Interviewer: How does an antibody grip a site where strand backbone, greasy side chains and charges of both signs lie side by side? That is the problem posed by this Rha family phage regulatory protein from Amedibacillus dolichus.

The target sequence is: MNKLEVYDFRGQKVTDSRIVAEMVGMQHKDLLEKVRYYTSILEGGKLRSHDFFIPSEYKSKQNKTLPCYLLTKKGCEMVANKLWIYS

The starting antibody Fv is: VH: QVQLQESGPGLVKPSETLSLTCTVSGYSISDAPNWGWIRQPPGKGLEWIGSIGLYDSTEYNPSLKTRVTISVDTSKNQFSLKLSSVTAADTAVYYCARIRIILDLSSDSTSYYFDIWGQGTMVTVSS VL: QSALTQPPSASGSPGQSVTISCTGTSSNIGSGNYVSWYQQHPGKAPKLMIYEDSERPSGVPDRFSGSKSGNTASLTVSGLQAEDEADYYCSSYDSSLGIVFGGGTKLTVL

Co-folded model of the target and the binder:
Amino acid sequence: MNKLEVYDFRGQKVTDSRIVAEMVGMQHKDLLEKVRYYTSILEGGKLRSHDFFIPSEYKSKQNKTLPCYLLTKKGCEMVANKLWIYS
Amino acid sequence: QVQLQESGPGLVKPSETLSLTCTVSGYSISDAPNWGWIRQPPGKGLEWIGSIGLYDSTEYNPSLKTRVTISVDTSKNQFSLKLSSVTAADTAVYYCARIRIILDLSSDSTSYYFDIWGQGTMVTVSS
Amino acid sequence: QSALTQPPSASGSPGQSVTISCTGTSSNIGSGNYVSWYQQHPGKAPKLMIYEDSERPSGVPDRFSGSKSGNTASLTVSGLQAEDEADYYCSSYDSSLGIVFGGGTKLTVL
């Protein structure tokens, strides 16, 4: 569980929140709620939330624009590591 | 079963643009968006041309970067290669492939590998 | 010129073991980046044999094994069979060049 599939994005290795949700067995909407919570904690803690979670979008099957995040390595470590267990 | 199939002209004139398409079947190209092009001149080794990732983010072999464009058409489940200003040195078998990129969080190491390949298409550059 | 160095040829008799080396630099294998190995029969597309240094995809026989130490990765083919006669390529990621391949090794079964 220390290995995650990632994708090149503007010189960084990131993964899409939809893929992370599938890998950890969570509904995407529930992961987005956790990421929004983590973002608020990071910003309150003098950390740049974009070093962990980059806001993004995708098109649904009905061609509707919906939110997602691109997770950096730090973001993946936060989600995979323990914060969601001790929330 | 996931399959990749290259298509495009087998003969291209010098100074023109080589244009190839890879059609993906059995898998939605938007679900795993790391795709690449590799070529192999006759009797020679493999050379990575470039790859395309999330939201059309591209990385190109520096030796080819000024001449290469890779793009995705999700509505057709295809990705494409354009190589401009070709010469005889661009004669090769061209492969498309799926790229897996795995980040090892414990060691900060990255794995790149091509797990599914097309059958390849020969492109000859000749007057 | 290949960023990863492989011997141009290797050979062995049926039932023996053969090891093919792949040597890089600190900008690729030496930085800890993983190695993958591909088998290519004449006129065919390459086939993934080993990924993440030592992992086998489903359907690859366990007589194919991979290892890595320092700047050098190795592919070992044990119990050599006639169908193992092919070209073998290693691959890794280089910080300056991107995805790189070795020059290839022609394995001959005697």

Designer: It has to pair hydrogen bonds, cover nonpolar surface and accommodate those charges together. The structures here are computed, so every effect on binding is a prediction rather than a measurement. Numbering is sequential along each chain, with no antibody scheme, and each mutant is compared with the incumbent, the best design so far.

Interviewer: What does heavy-chain L103D do in CDR-H3?

Designer: It is predicted to impair binding. The leucine pairs its backbone with target L4 and rests against target V6 and K73. The mutant cannot be placed reliably, so its contacts are unknown, but aspartate probably suits that nonpolar contact poorly, even with a lysine nearby.

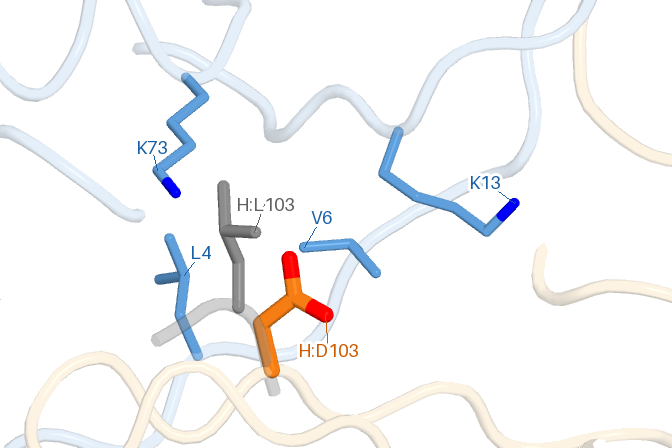
Heavy-chain L103D, with the old side chain gray, the new one orange, and target L4, V6, K13 and K73 blue. Each close-up shows one of several predicted models, with close polar atoms joined by dashes; the text goes by what most predictions agree on, which may be fewer bonds.

Interviewer: And heavy-chain L54K, in CDR-H2?

Designer: Predicted binding is essentially unchanged. Both side chains lie against target Y7, so lysine's hydrocarbon stem may stand in for leucine. Elsewhere, heavy-chain E59 gains a salt bridge to target K13, while heavy-chain Y55 loses its hydrogen bond to target S56. The incumbent stays.

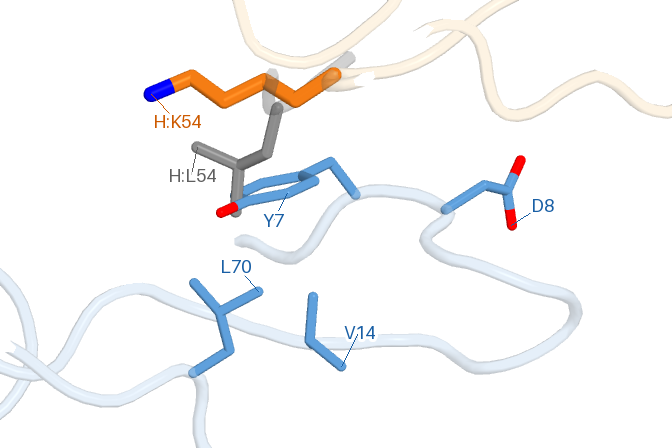
Heavy-chain L54K beside target Y7, D8, V14 and L70.

Interviewer: What about heavy-chain G53R in CDR-H2 together with I102M in CDR-H3?

Designer: This mutant is a far poorer predicted binder. The glycine only grazes target D8, while the isoleucine sits against target K3 and E5. No dependable arrangement emerges afterward. Arginine may crowd a tight space, or methionine may fit less well, but I cannot separate the two replacements.

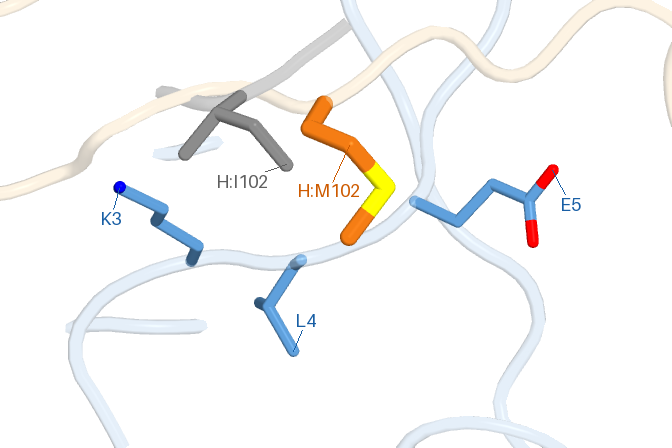
Heavy-chain I102M with target K3, L4 and E5.

Interviewer: How does light-chain E52K, in CDR-L2, fare?

Designer: The predicted effect is strongly negative. The glutamate forms a salt bridge with target K3. The mutant's position on the target is uncertain, but reversing the charge plausibly turns that attraction into repulsion.

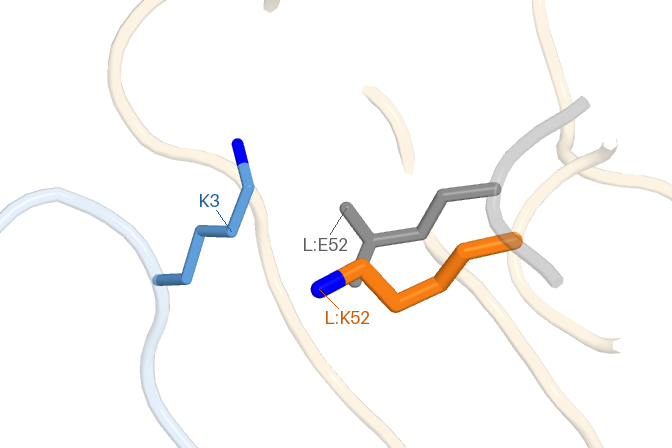
Light-chain E52K and target K3.

Interviewer: What happens with heavy-chain Y112D in CDR-H3?

Designer: Predicted binding is greatly reduced. The tyrosine both lies along target K13 and hydrogen-bonds to it. Aspartate might seem a natural partner for lysine, but it is much shorter and lacks the ring's surface. That explanation is an inference, since the mutant has no trustworthy bound structure.

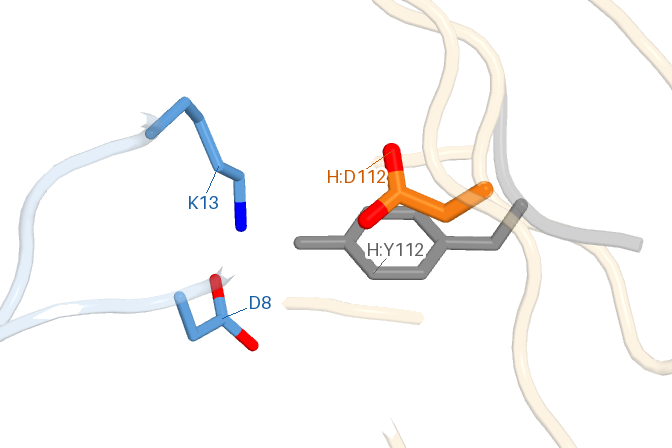
Heavy-chain Y112D near target D8 and K13.

Interviewer: And heavy-chain P33V, in CDR-H1?

Designer: The predicted effect is about neutral. Proline rests against target Y7, whereas valine only brushes target E5 and Y7, which suggests that the proline contact contributes little. The starting design remains the incumbent.

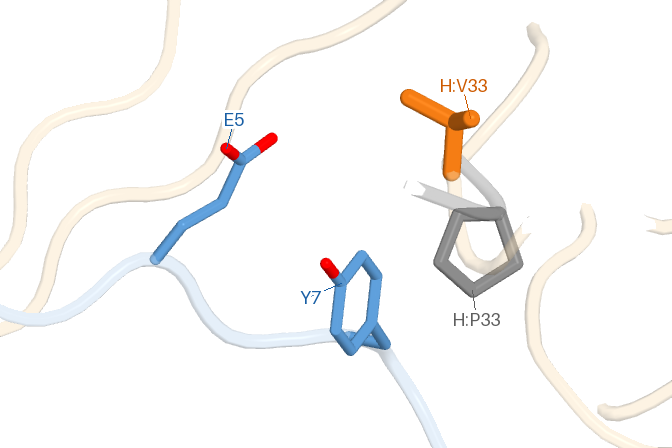
Heavy-chain P33V beside target E5 and Y7.

Interviewer: Suppose heavy-chain P33S is combined with Y55E in CDR-H2?

Designer: The pair is predicted to improve binding, and this mutant becomes the incumbent. Glutamate gives up the tyrosine's hydrogen bonds to target S56 and the backbone of target E57, but keeps contact with target F9 and adds a salt bridge to target R10. Serine hardly reaches target Y7, while heavy-chain A32 now settles against that ring and heavy-chain L54 against target F9. The new charge pair is a plausible cause, though neither replacement appears alone.

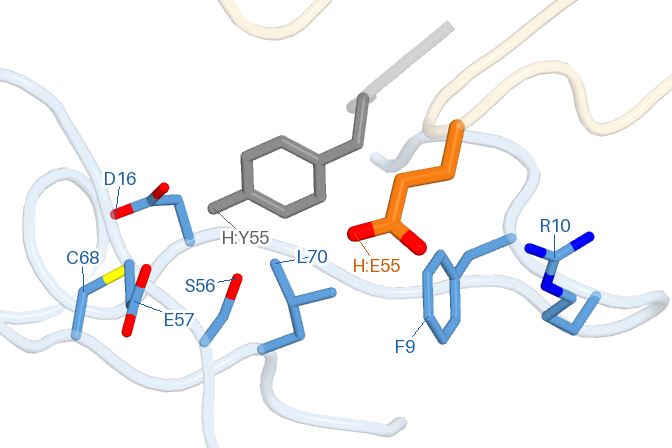
Heavy-chain Y55E among target residues including F9, R10, S56 and E57.

Interviewer: On that background, what does heavy-chain A32L do in CDR-H1?

Designer: It is predicted to boost binding. Alanine touches target Y7, and leucine keeps that contact while extending to target D16. The larger side chain probably covers more surface, outweighing the loss of contact between heavy-chain L103 and target K73. The incumbent now carries heavy-chain A32L, P33S and Y55E.

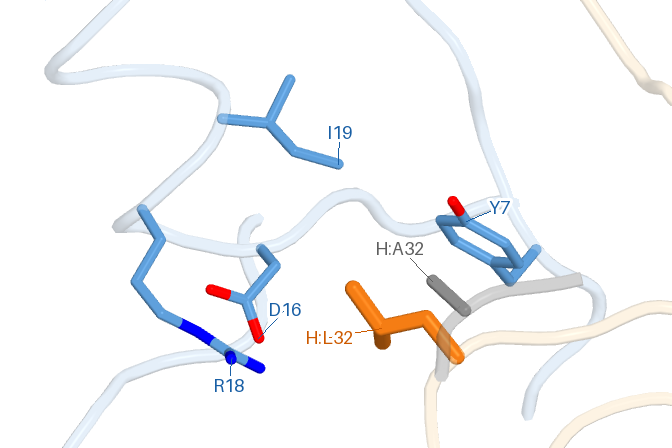
Heavy-chain A32L with target Y7, D16, R18 and I19.

Interviewer: What about heavy-chain S33R?

Designer: Predicted binding stays about level, so serine is retained. Arginine, like serine, makes only glancing contact with target Y7. Its extra length and charge apparently find little to engage.

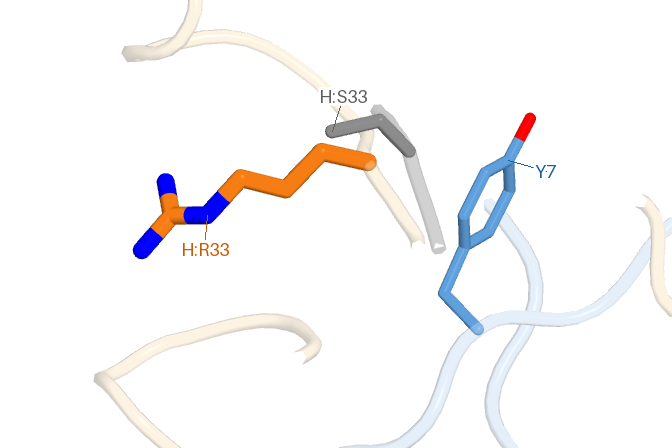
Heavy-chain S33R and target Y7.

Interviewer: And next door in CDR-H1, heavy-chain N34R?

Designer: That replacement is predicted to diminish binding sharply. In the incumbent, the asparagine hydrogen-bonds to the backbone of target V6 and D8 while nestling against target Y7. The mutant has no convincing placement. Hydrogen bonds to backbone demand precise distances, and arginine is probably too long to reproduce them.

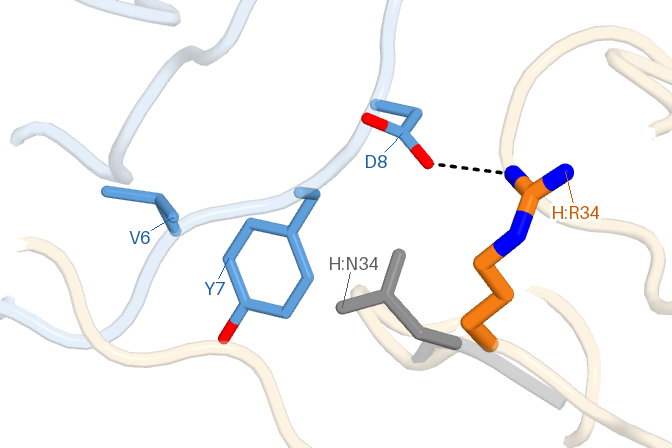
Heavy-chain N34R alongside target V6, Y7 and D8.

Interviewer: What comes of heavy-chain I101L in CDR-H3 with light-chain E52R?

Designer: The predicted effect is negative. Leucine preserves the isoleucine's backbone pairing with target V6 and its packing against target V6 and K13. Arginine, however, loses the salt bridge to target K3 and scarcely touches it. Heavy-chain L105 gains packing with target L4, and heavy-chain R100 loses packing with target E5. I suspect the charge reversal, given light-chain E52K, but leucine may contribute.

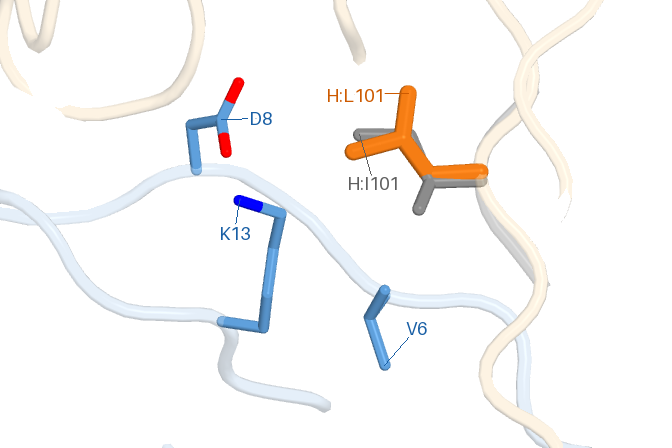
Heavy-chain I101L near target V6, D8 and K13.

Interviewer: How about heavy-chain S33G with G53V?

Designer: That makes a poorer predicted binder. The new glycine remains marginal to target Y7, while valine presses against the ring. Heavy-chain L32 gains contact with target L70, heavy-chain D56 a salt bridge to target R10, and heavy-chain Y112 a hydrogen bond to target D8. Yet heavy-chain N34 loses its bonds to the target backbone, and heavy-chain L54 leaves target Y7. Those losses seem to outweigh the gains, whichever replacement causes them.

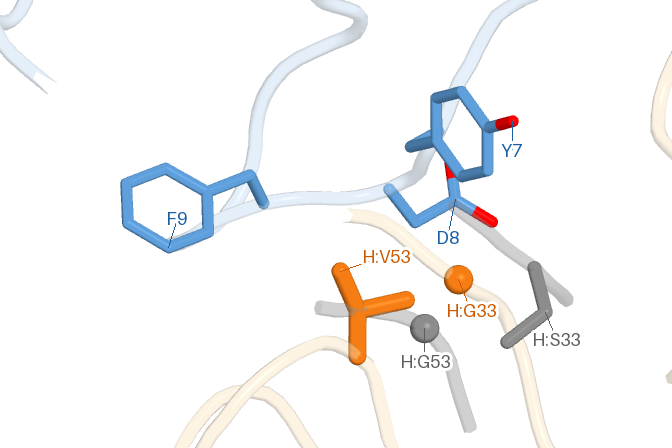
Heavy-chain G53V and S33G with target Y7, D8 and F9.

Interviewer: What does heavy-chain N34K do alongside D108W in CDR-H3?

Designer: Predicted binding is much reduced. The replacements remove both the asparagine that bonds to the target backbone and the aspartate that forms a salt bridge with target K73. Either loss could matter, and the modelled complex is too uncertain to show what lysine or tryptophan does instead.

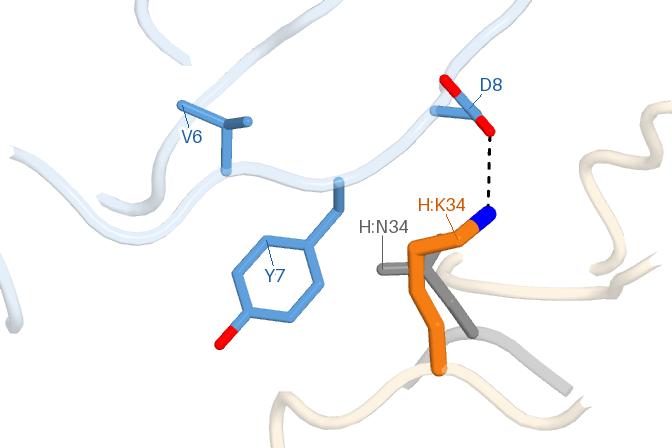
Heavy-chain N34K beside target V6, Y7 and D8.

Interviewer: And heavy-chain L32I with L103P?

Designer: Together they are predicted to impair binding severely, and no reliable binding geometry emerges. Proline lacks an amide hydrogen and constrains the chain, so it may disrupt the backbone pairing with target L4. Isoleucine branches closer to the backbone than leucine and could also disturb the fit against target Y7 and D16.

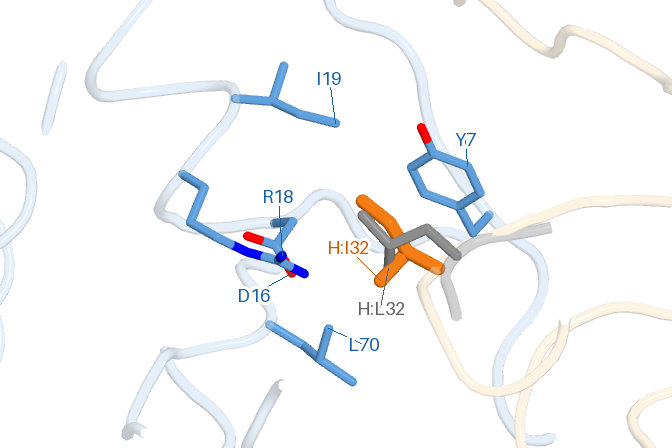
Heavy-chain L32I among target Y7, D16, R18, I19 and L70.

Interviewer: What about heavy-chain D31Y in CDR-H1, paired with E55M?

Designer: The mutant is a much poorer predicted binder. Where aspartate only skims target R18, tyrosine hydrogen-bonds to it and lies against both it and target Y58. Methionine keeps contact with target F9 but cannot form the salt bridge to target R10. That loss may matter, although the contacts alone do not explain so large a drop.

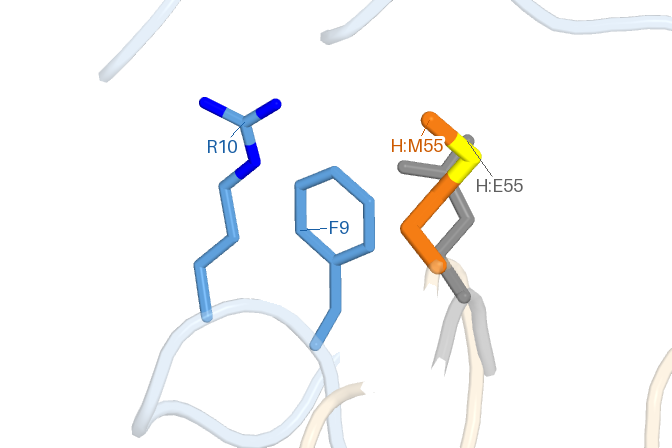
Heavy-chain E55M with target F9 and R10.

Interviewer: And heavy-chain S33A with E55L?

Designer: This pair is predicted to diminish binding. Alanine, like serine, has little contact with target Y7. Leucine still meets target F9, but the salt bridge to target R10 disappears. Since heavy-chain position 33 tolerates valine and arginine, the missing charge is the likelier cause.

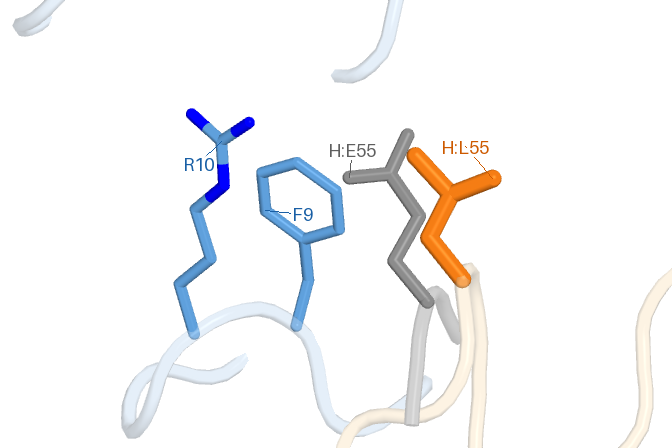
Heavy-chain E55L beside target F9 and R10.

Interviewer: Which design comes out best overall?

Designer: The incumbent with heavy-chain A32L, P33S and Y55E and an unchanged light chain. It is a far better predicted binder than the start, though confidence in its modelled interface is only moderate.

Its sequence is: VH: QVQLQESGPGLVKPSETLSLTCTVSGYSISDLSNWGWIRQPPGKGLEWIGSIGLEDSTEYNPSLKTRVTISVDTSKNQFSLKLSSVTAADTAVYYCARIRIILDLSSDSTSYYFDIWGQGTMVTVSS VL: QSALTQPPSASGSPGQSVTISCTGTSSNIGSGNYVSWYQQHPGKAPKLMIYEDSERPSGVPDRFSGSKSGNTASLTVSGLQAEDEADYYCSSYDSSLGIVFGGGTKLTVL

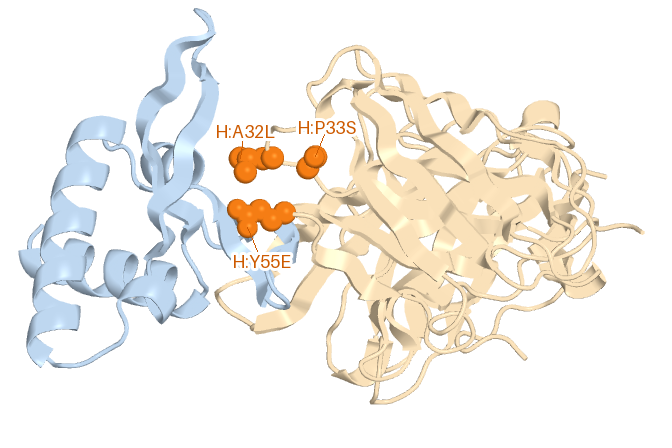
The whole final complex, with the target pale blue, the binder pale orange, and side chains that differ from the start as orange spheres.

Interviewer: So what does this target want from a binder?

Designer: The predictions favor a CDR-H3 that runs along the target like an added strand, with heavy-chain I101, L103 and L105 pairing backbones with target V6, L4 and N2. They favor asparagine at heavy-chain 34 to bond to that same stretch, leucine at heavy-chain 32 against target Y7, and tyrosine at heavy-chain 112 along target K13.

Around that core, they favor acids facing the target's bases: light-chain E52 at target K3 and, on evidence from paired replacements only, heavy-chain E55 and D108 at target R10 and K73. Heavy-chain 33 appears permissive, and heavy-chain 54 accepts leucine or lysine.

They argue against a positive charge at light-chain 52, long basic side chains at heavy-chain 34, and aspartate at heavy-chain 103 or 112. Less certainly, they discourage proline at heavy-chain 103 and added bulk at heavy-chain 53. Above all, they favor adding contact surface while keeping the bonds to the target backbone and the salt bridges intact.